Substitutions in a helical minibinder against a Flammeovirga DUF4625 protein

The target was a DUF4625 domain-containing protein from Flammeovirga, possibly just one domain of it. Its binding site combined strands rich in isoleucine and valine with loops carrying several acidic side chains.

Target sequence: MKFTTQTIYTNVFRFFLVAISALTIASCSKENDEVTPEPVASIEITNLEDGDFINGAATFELQTAVSSLTGTIIEPKVSFTNDEGETTEFELIGKMPEIEGHVNVTLSAQVSGLEEGEYSVIASFQETGVTNSIVISEQINITVQNKDPRN

The starting binder, 73 residues long: QSPEEQLAEYLRVQRQFKEKIKQNPDDYGVIHDAYRVLYNRAQNARLKGYIHRLYKRALRRAERLRERRQQQQ

Backbone model:
């Protein structure tokens, strides 16, 4: 009864999505242009999305993926800024590779002690040697709530 | 260029990207168009890379939204 009706529909949906992508103004379909820009230093928050909630009564381990072109990762941190403009910073910590040049690491922060409210969140670090510049993540907006304060 | 000016530039571009896709956050065509416009305007590799990361994150979000809608049908 159940096995007769459902298998075929999912494949049709996938083909529609591919066809729509192909119809946009992609004059060169197989050349790797706009998919892979030049390598640059980067940081991405990997376990939190725009619009998410975190429990202020507990510690949240915020994770980032960090790419450094020179192997230097200076003052890696995540900043939470509330609606009043007050910023709380948490240090990003993790095992740093001892090799020079282009490196990729996971760094994390133990986020706790935030009051309830809405926050903008940016992860950042500084890289020297190649350029003297700040590297930031996408800024996301999140809400801190105390869902289960067990005191 | 100062770190403050660099930060402001990143945030301005992110705001522009979010505004372009706001009404259609799961429409791959709209997301691709927003990416192409901003990527082609960007004048340095650092900003182009940032825009590319915004684009990849938006694609993952669009996929998740479409899966959720499909499950609710």
């Amino acid at each position: 009864m159940k096995f007769t009706t459902q298998t075929i529909y999912t494949n049709v949906f996938r083909f529609f999505l591919v066809a729509i992508s192909a119809l946009t103004i992609a004059s060169c379909s197989k050349e790797n242009d706009e998919v892979t820009p030049e390598p640059v230093a980067s940081i991405e928050i990997t376990n939190l999305e725009d619009g998410d909630f975190i429990n202020g009564a507990a510690t949240f381990e915020l994770q980032t993926a960090v790419s450094s072109l020179t192997g230097t990762i200076i003052e890696p941190k995540v900043s939470f800024t509330n609606d009043e403009g007050e910023t709380t910073e948490f240090e990003l910590i993790g095992k740093m590779p001892e090799i020079e040049g282009h490196v990729n690491v996971t760094l994390s922060a133990q986020v706790s002690g935030l009051e309830e409210g809405e926050y903008s969140v940016i992860a950042s670090f500084q890289e020297t040697g190649v350029t003297n510049s700040i590297v930031i993540s996408e800024q996301i907006n999140i809400t801190v709530q105390n869902k289960d304060p067990r005191n | 260029q100062s770190p403050e000016e660099q930060l402001a530039e990143y945030l301005r571009v992110q705001r522009q990207f979010k505004e372009k896709i706001k009404q259609n956050p799961d429409d791959y065509g709209v997301i691709h168009d927003a990416y192409r416009v901003l990527y082609n305007r960007a004048q340095n590799a650092r900003l182009k890379g940032y825009i590319h990361r915004l684009y990849k994150r938006a694609l993952r979000r669009a996929e998740r939204l479409r899966e959720r809608r499909q499950q609710q049908q």

Every structure and binding effect described here was computed, and none was measured in the laboratory.

In the starting model, binder helix 1 lay along the target from Ser133 to Gln139, helix 2 touched target Pro37, and helix 3 presented arginines to target Glu44, Glu49 and Glu138. Each step made two substitutions in the working design, the best one so far, so an outcome belonged to the pair.

Step 1 combined R36H in helix 2 with R66F in helix 3. Neither arginine had a lasting contact with the target. Put simply, the pair was predicted to make the binder stick more tightly, and both were carried forward. The new residues made no stable contacts either, although binder Lys18 gained packing and a salt bridge with target Glu138. Any benefit was probably indirect.

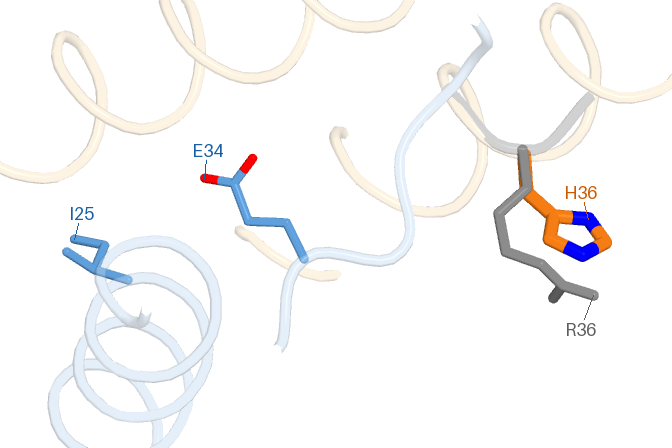
R36H is shown with target Ile25 and Glu34, the old side chain in gray, the new one in orange and the target residues in blue. Throughout, dashed lines are the polar contacts of just the one model drawn; the text goes by what most predictions agree on, which may be fewer bonds.

Step 2 made Y10S and Q14R in helix 1. Tyr10 had rested on target Ile136, while Gln14 lay against target Glu138 and Gln139 and hydrogen-bonded to the latter's backbone. The predicted binding was greatly weakened relative to the working design, which was retained. The variant could not be placed reliably on the target. Serine may have been too small to cover the isoleucine, and arginine too long to keep the hydrogen bond.

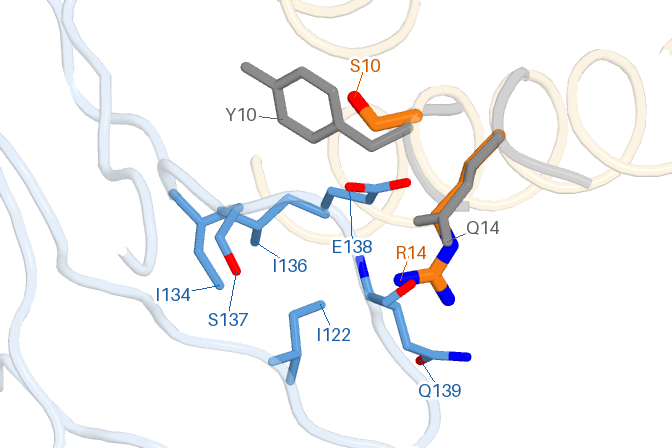
Q14R and Y10S are overlaid on the earlier pose, with target Ile122, Ile134 and Ile136 through Gln139.

Step 3 paired K18Q with R61D. Both original residues formed salt bridges with target Glu138, and Lys18 also bonded to the backbone of target Gln139. Introduced into the binder, these substitutions gave a severely compromised computed affinity and were dropped. No trustworthy pose emerged, but removing two positive charges and adding a negative one near a glutamate was plausibly unfavorable.

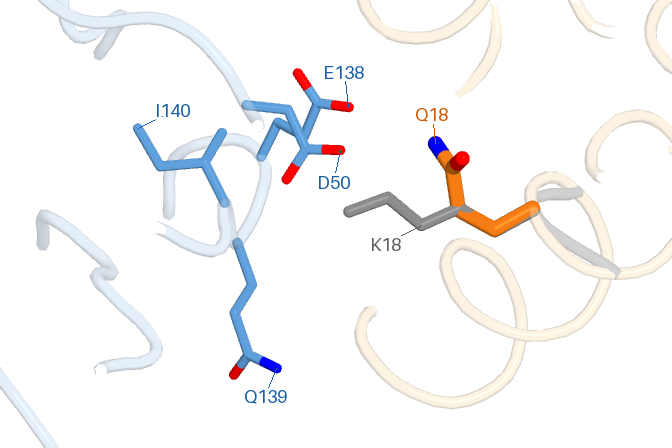
K18Q is overlaid on the earlier pose, with target Asp50, Glu138, Gln139 and Ile140.

Step 4 brought K18M, at the lysine that held target Glu138 and Gln139, and Y28T, at a helix 2 position with no regular target partner. In short, the binder was expected to stick far less tightly, and neither was kept. Met18 and Thr28 made no lasting contacts, binder Arg61 lost its bridge to target Glu138, and binder Tyr39 left target Pro37. Methionine has roughly lysine's reach without its charge, which probably mattered here.

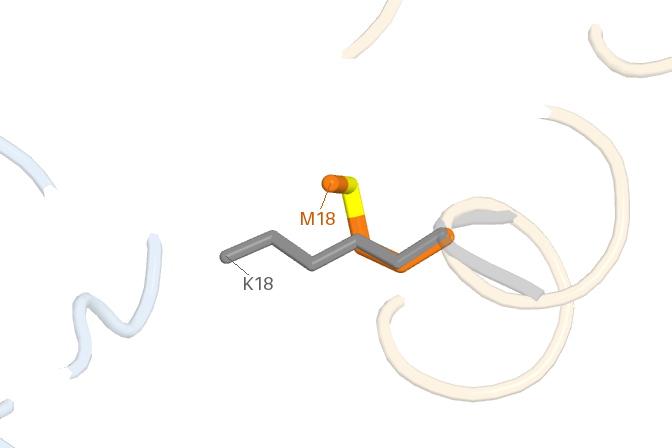
K18M is shown with the old binder laid onto the new pose and no target residue near enough to draw.

Step 5 joined K18P to Y50Q. Lys18 engaged target Glu138 and Gln139, while Tyr50 in helix 3 covered target Ile136 through Glu138 and bonded to the Ser137 backbone. The computed call was much weaker binding than the working design, so the pair was discarded. The pose was uncertain. Proline could have distorted helix 1 besides removing a charge, and glutamine lacked the ring's broad packing surface.

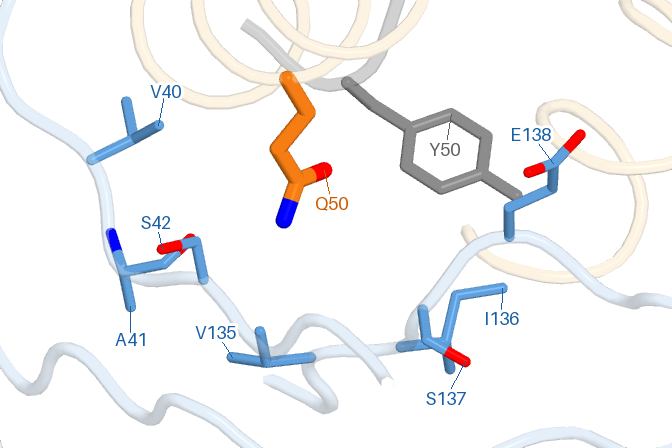
Y50Q is overlaid on the earlier pose, with target Val40 through Ser42 and Val135 through Glu138.

Step 6 placed G49Q and R53E a turn apart in helix 3. Gly49 had grazed target Pro37 and Val40, and Arg53 leaned on target Ser42. Together they gave a sharply reduced predicted affinity and were set aside. With no dependable pose, the likely explanations were crowding where glycine had left room, or an added acid facing an already acidic site.

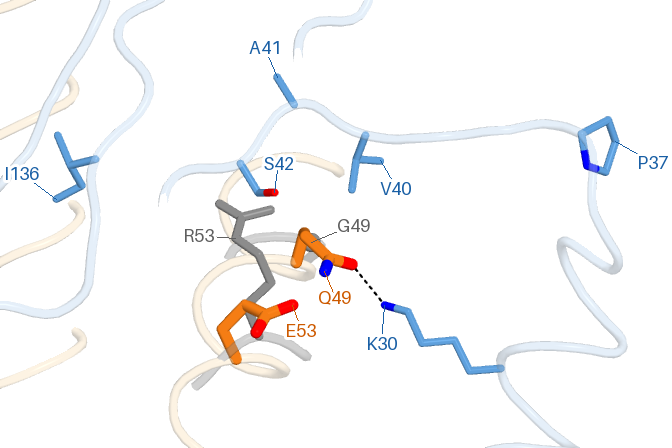
R53E and G49Q are shown with target residues including Pro37, Val40, Ser42 and Ile136.

Step 7 removed two hydroxyl groups through Y10F and Y28F. Tyr10 lay on target Ile136, whereas Tyr28 had no persistent contact. Simply put, the modelled binder stuck much less tightly, and the working design stood. The complex could not be modelled with confidence. Phenylalanine should have been able to preserve the packing, so the contacts seen to this point did not explain the loss.

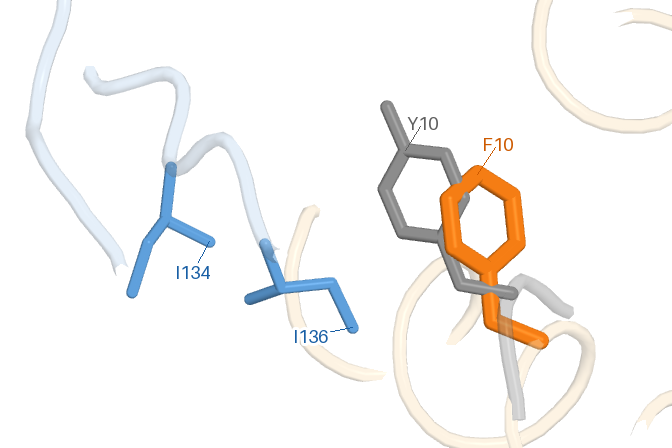
Y10F is shown with target Ile134 and Ile136.

Step 8 combined H36R, restoring the original arginine, with R53Q. His36 had no settled partner, and Arg53 rested against target Ser42. Predicted binding was improved relative to the working design, and both were adopted. The binder shifted: Arg36 remained unengaged, Gln53 only brushed target Ser42, and binder Tyr50 stopped packing against target Glu138. These contacts offered no clear reason for the gain, though the design evidently needed neither His36 nor Arg53.

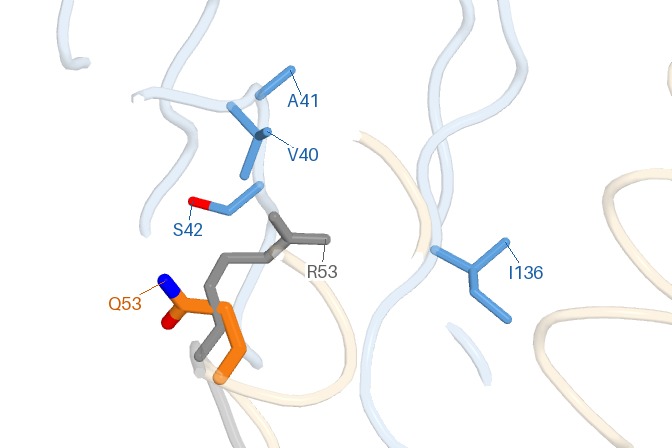
R53Q is shown with target Val40, Ala41, Ser42 and Ile136.

Step 9 made Y28T and R60Y. Tyr28 still lacked a stable contact, while Arg60 formed a salt bridge with target Glu44. Once in the binder, the pair lowered the computed affinity and was not retained. In a shifted pose, Thr28 stayed unengaged and Tyr60 just reached target Glu49. Binder Leu11 gained packing against target Gln139, but binder Arg57 lost a backbone hydrogen bond to target Leu48. Giving up the charge pair was a likely cost.

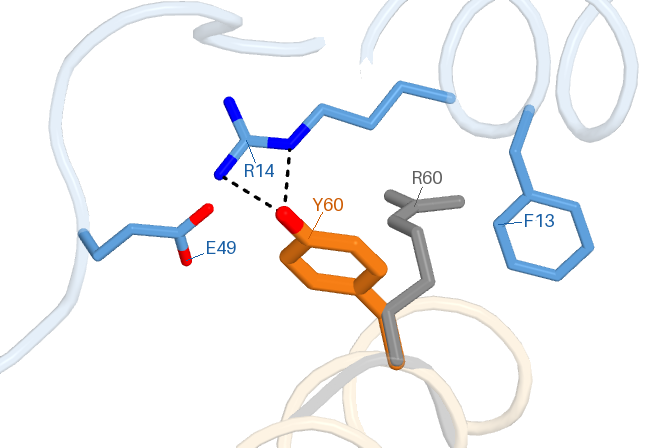
R60Y is shown with target Phe13, Arg14 and Glu49, the old binder laid onto the new pose.

Step 10 paired Q6Y with R64P. Gln6 touched target Ile134 and bonded to its backbone, and Arg64 bridged to target Glu49. The binder was predicted to hold on far less tightly, so both were dropped. Tyr6 contacted target Asn132 and Ile134 and bonded to the Asn132 backbone, but binder Tyr10 lost the packing and hydrogen bond it had by then formed with target Ile134. Pro64 had no lasting contact. The bulkier Tyr6 may have displaced its neighbor, while proline removed a salt bridge and probably disturbed helix 3.

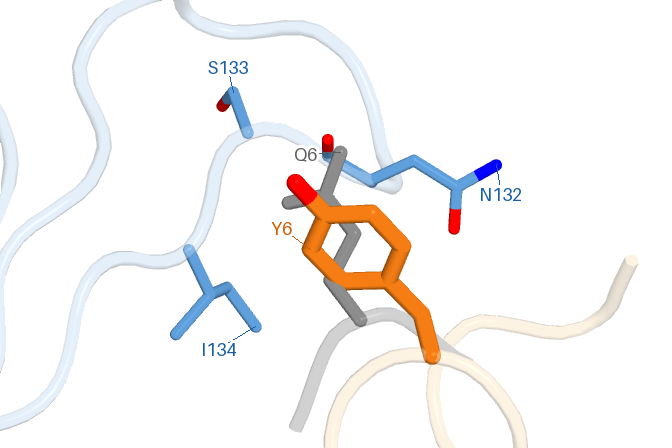
Q6Y is shown with target Asn132, Ser133 and Ile134.

Step 11 introduced Y10L and F66Y. Tyr10 covered target Ile134 and Ile136 and bonded to the Ile134 backbone, while Phe66 skimmed target Thr10. The prediction was weaker binding than the working design, which stayed in place. The pose moved, leaving Leu10 against target Ile136 alone and Tyr66 without a regular partner. Leucine apparently supplied some of the hydrophobic packing, but its side chain could not hydrogen-bond.

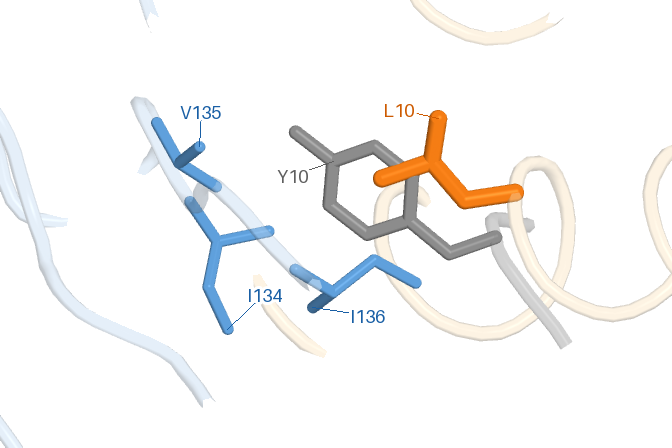
Y10L is shown with target Ile134, Val135 and Ile136.

Step 12 made Q14S and K18T. Both original residues bonded to the backbone of target Gln139, and Lys18 also paired with target Glu138. Built into the binder, they gave a far poorer modelled affinity and were rejected. No reliable placement was found. Although polar, serine and threonine were probably too short to reach the same partners.

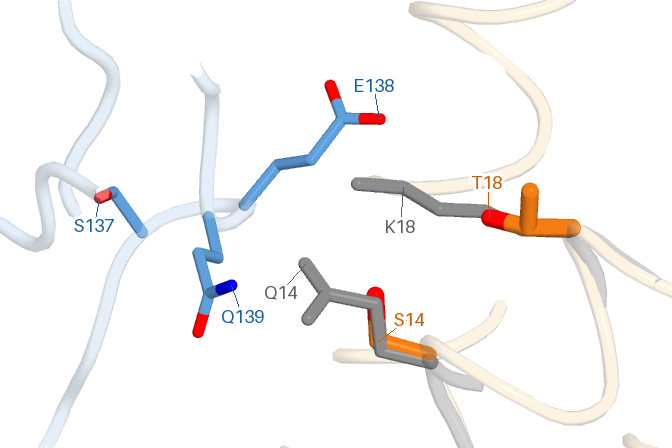
Q14S and K18T are overlaid on the earlier pose, with target Ser137, Glu138 and Gln139.

Step 13 changed adjacent helix 2 residues with Y39F and N40H. Tyr39 now sat against target Val35, and Asn40 had no persistent contact. Put simply, the pair was expected to make the binder stick more tightly, and it entered the working design. Phe39 contacted both Val35 and Pro37 of the target, while His40 remained unengaged. A wholly nonpolar ring may have suited this patch, though an indirect contribution from His40 could not be excluded.

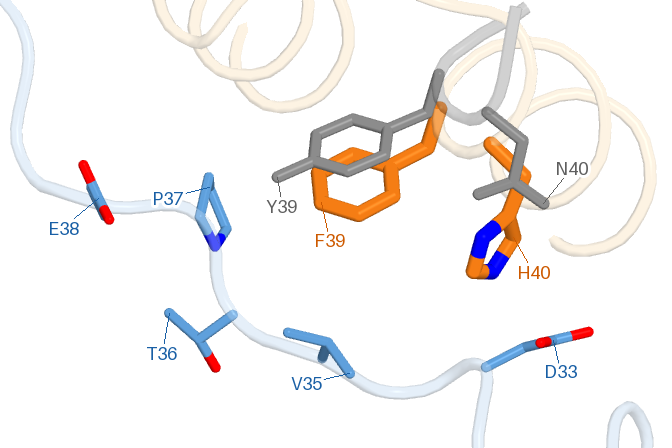
Y39F and N40H are shown with target Asp33 and Val35 through Glu38.

Step 14 combined Q14R with R57M. Gln14 lay against target Glu138 and Gln139. Arg57 bridged to target Glu44, Glu49 and Glu138 and bonded to the target backbone at Ile45 and Leu48. Computed binding was greatly weakened relative to the working design, and neither was kept. The model gave no credible pose. Methionine could not reproduce arginine's polar network, a likely cause, although Q14R had also accompanied a large loss in step 2.

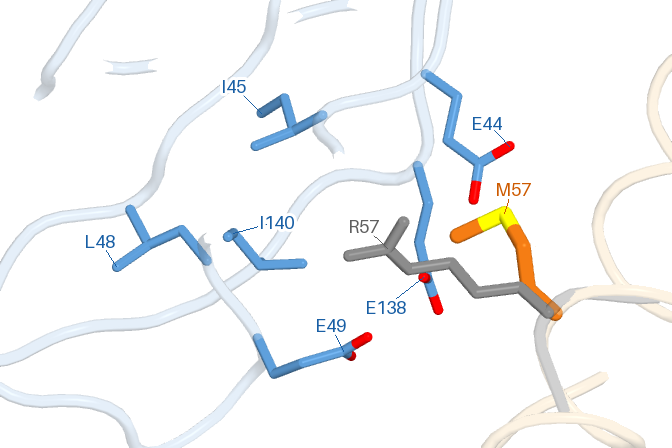
R57M is overlaid on the earlier pose, with target Glu44, Ile45, Leu48, Glu49, Glu138 and Ile140.

Step 15 made F39L and G49R. Phe39 covered target Val35 and Pro37, and Gly49 lightly touched target Pro37 and Val40. Introduced together, they badly compromised the predicted affinity and were discarded. The binder moved, with Arg49 against target Val40 and Leu39 disengaged. Binder Tyr50 regained target Glu138, but binder Pro3, Lys18 and His52 lost their packing against target Asn132, Glu138 and Pro37, respectively. A large side chain replacing glycine may have levered the binder aside, which would also fit step 6.

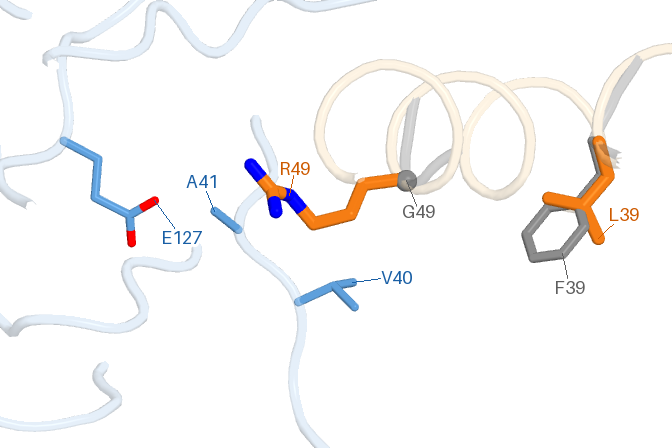
G49R and F39L are shown with target Val40, Ala41 and Glu127, the old binder laid onto the new pose.

Step 16 paired P3N with A45Y. Pro3 rested on target Asn132, and Ala45 grazed target Val40. In plain terms, the modelled binder stuck much less tightly, and the pair was left behind. In the altered pose, Asn3 scarcely reached target Asn132 and Tyr45 found no stable partner. Binder Gln6 lost a backbone bond to target Asn132, and binder Tyr10 lost its hold on target Ile134. Either substitution could have unseated the start of helix 1.

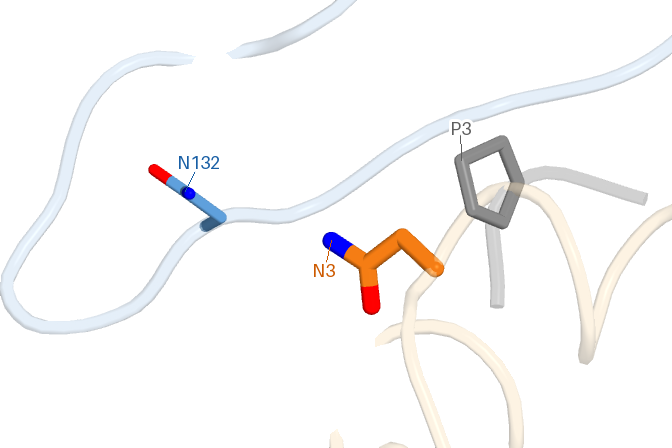
P3N is shown with target Asn132.

Step 17 brought H52L and R60N. His52 lay against target Pro37, and Arg60 paired with target Glu44. The computed call was far weaker binding than the working design, which was retained. The variant's placement was unreliable. Losing the salt bridge would fit step 9, and leucine may also have matched the proline less well than a flat ring.

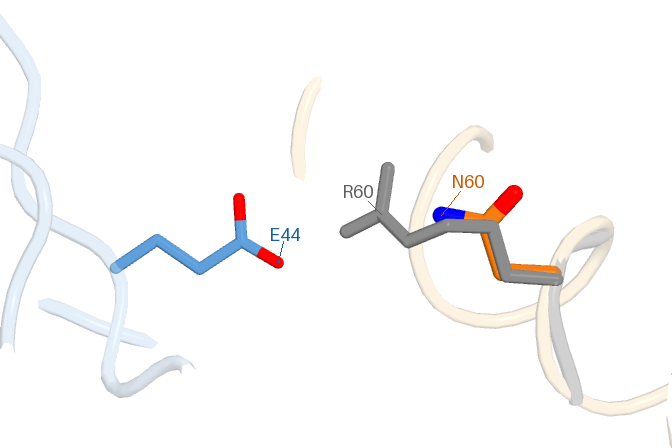
R60N is overlaid on the earlier pose, with target Glu44.

Step 18 made K18R and H52Y, at residues that engaged target Glu138 and Gln139, and target Pro37, respectively. Introduced into the binder, they left the predicted affinity about the same, and the working design was not replaced. Arg18 kept the packing, salt bridge and backbone bond, and Tyr52 stayed on target Pro37. Binder Tyr50 gained contact with target Glu138, while binder Arg57 lost its bond to target Leu48. Preserving the charge and the ring seemed to be enough.

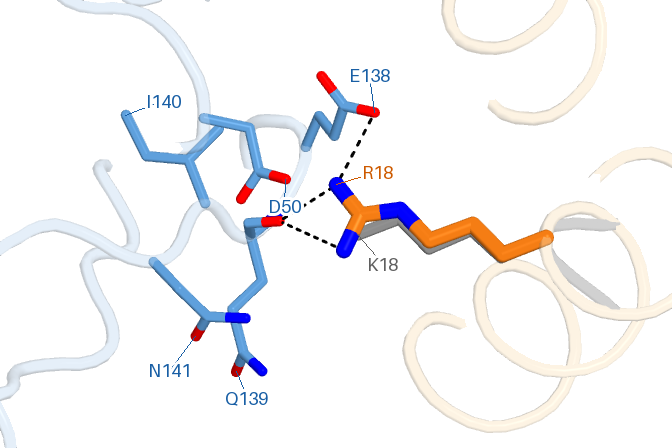
K18R is shown with target Asp50 and Glu138 through Asn141, the old binder laid onto the new pose.

The best design overall was that of step 13, which differed from the start by Y39F, N40H, R53Q and R66F. Its predicted binding was far better than the starting binder's, and its interface was modelled with confidence. In that model, binder Gln53 hydrogen-bonded to the backbone of target Ile43, and binder His32 to target Glu34.

Final sequence: QSPEEQLAEYLRVQRQFKEKIKQNPDDYGVIHDAYRVLFHRAQNARLKGYIHQLYKRALRRAERLFERRQQQQ

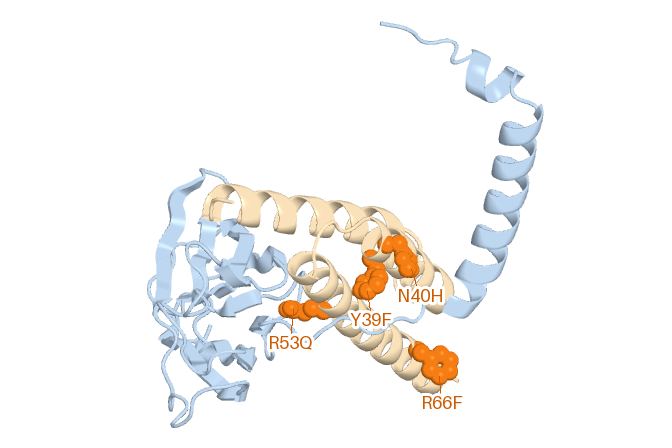
The final complex is shown with the target in pale blue, the binder in pale orange and the side chains that differ from the start as orange spheres.

The predictions favored long, positively charged side chains facing target Glu44, Glu49 and Glu138: lysine or arginine at binder position 18, and arginine at 57, 60, 61 and 64. They also favored residues that both packed against the target and hydrogen-bonded to its backbone between Asn132 and Gln139, namely binder Gln6, Tyr10, Gln14 and Tyr50. Over the nonpolar patch at target Val35 and Pro37, the preference was for rings, with phenylalanine at binder position 39 and histidine or tyrosine at 52. Glycine at binder position 49 and neutral glutamine at 53 completed the favored arrangement.

The predictions disfavored removing those positive charges, adding acids near the site, shortening the backbone-binding side chains, placing proline within a helix, and adding bulk at binder positions 45 or 49. Because the substitutions came in pairs, these preferences remained inferences, best supported at binder positions 10 and 18, where several different replacements pointed the same way.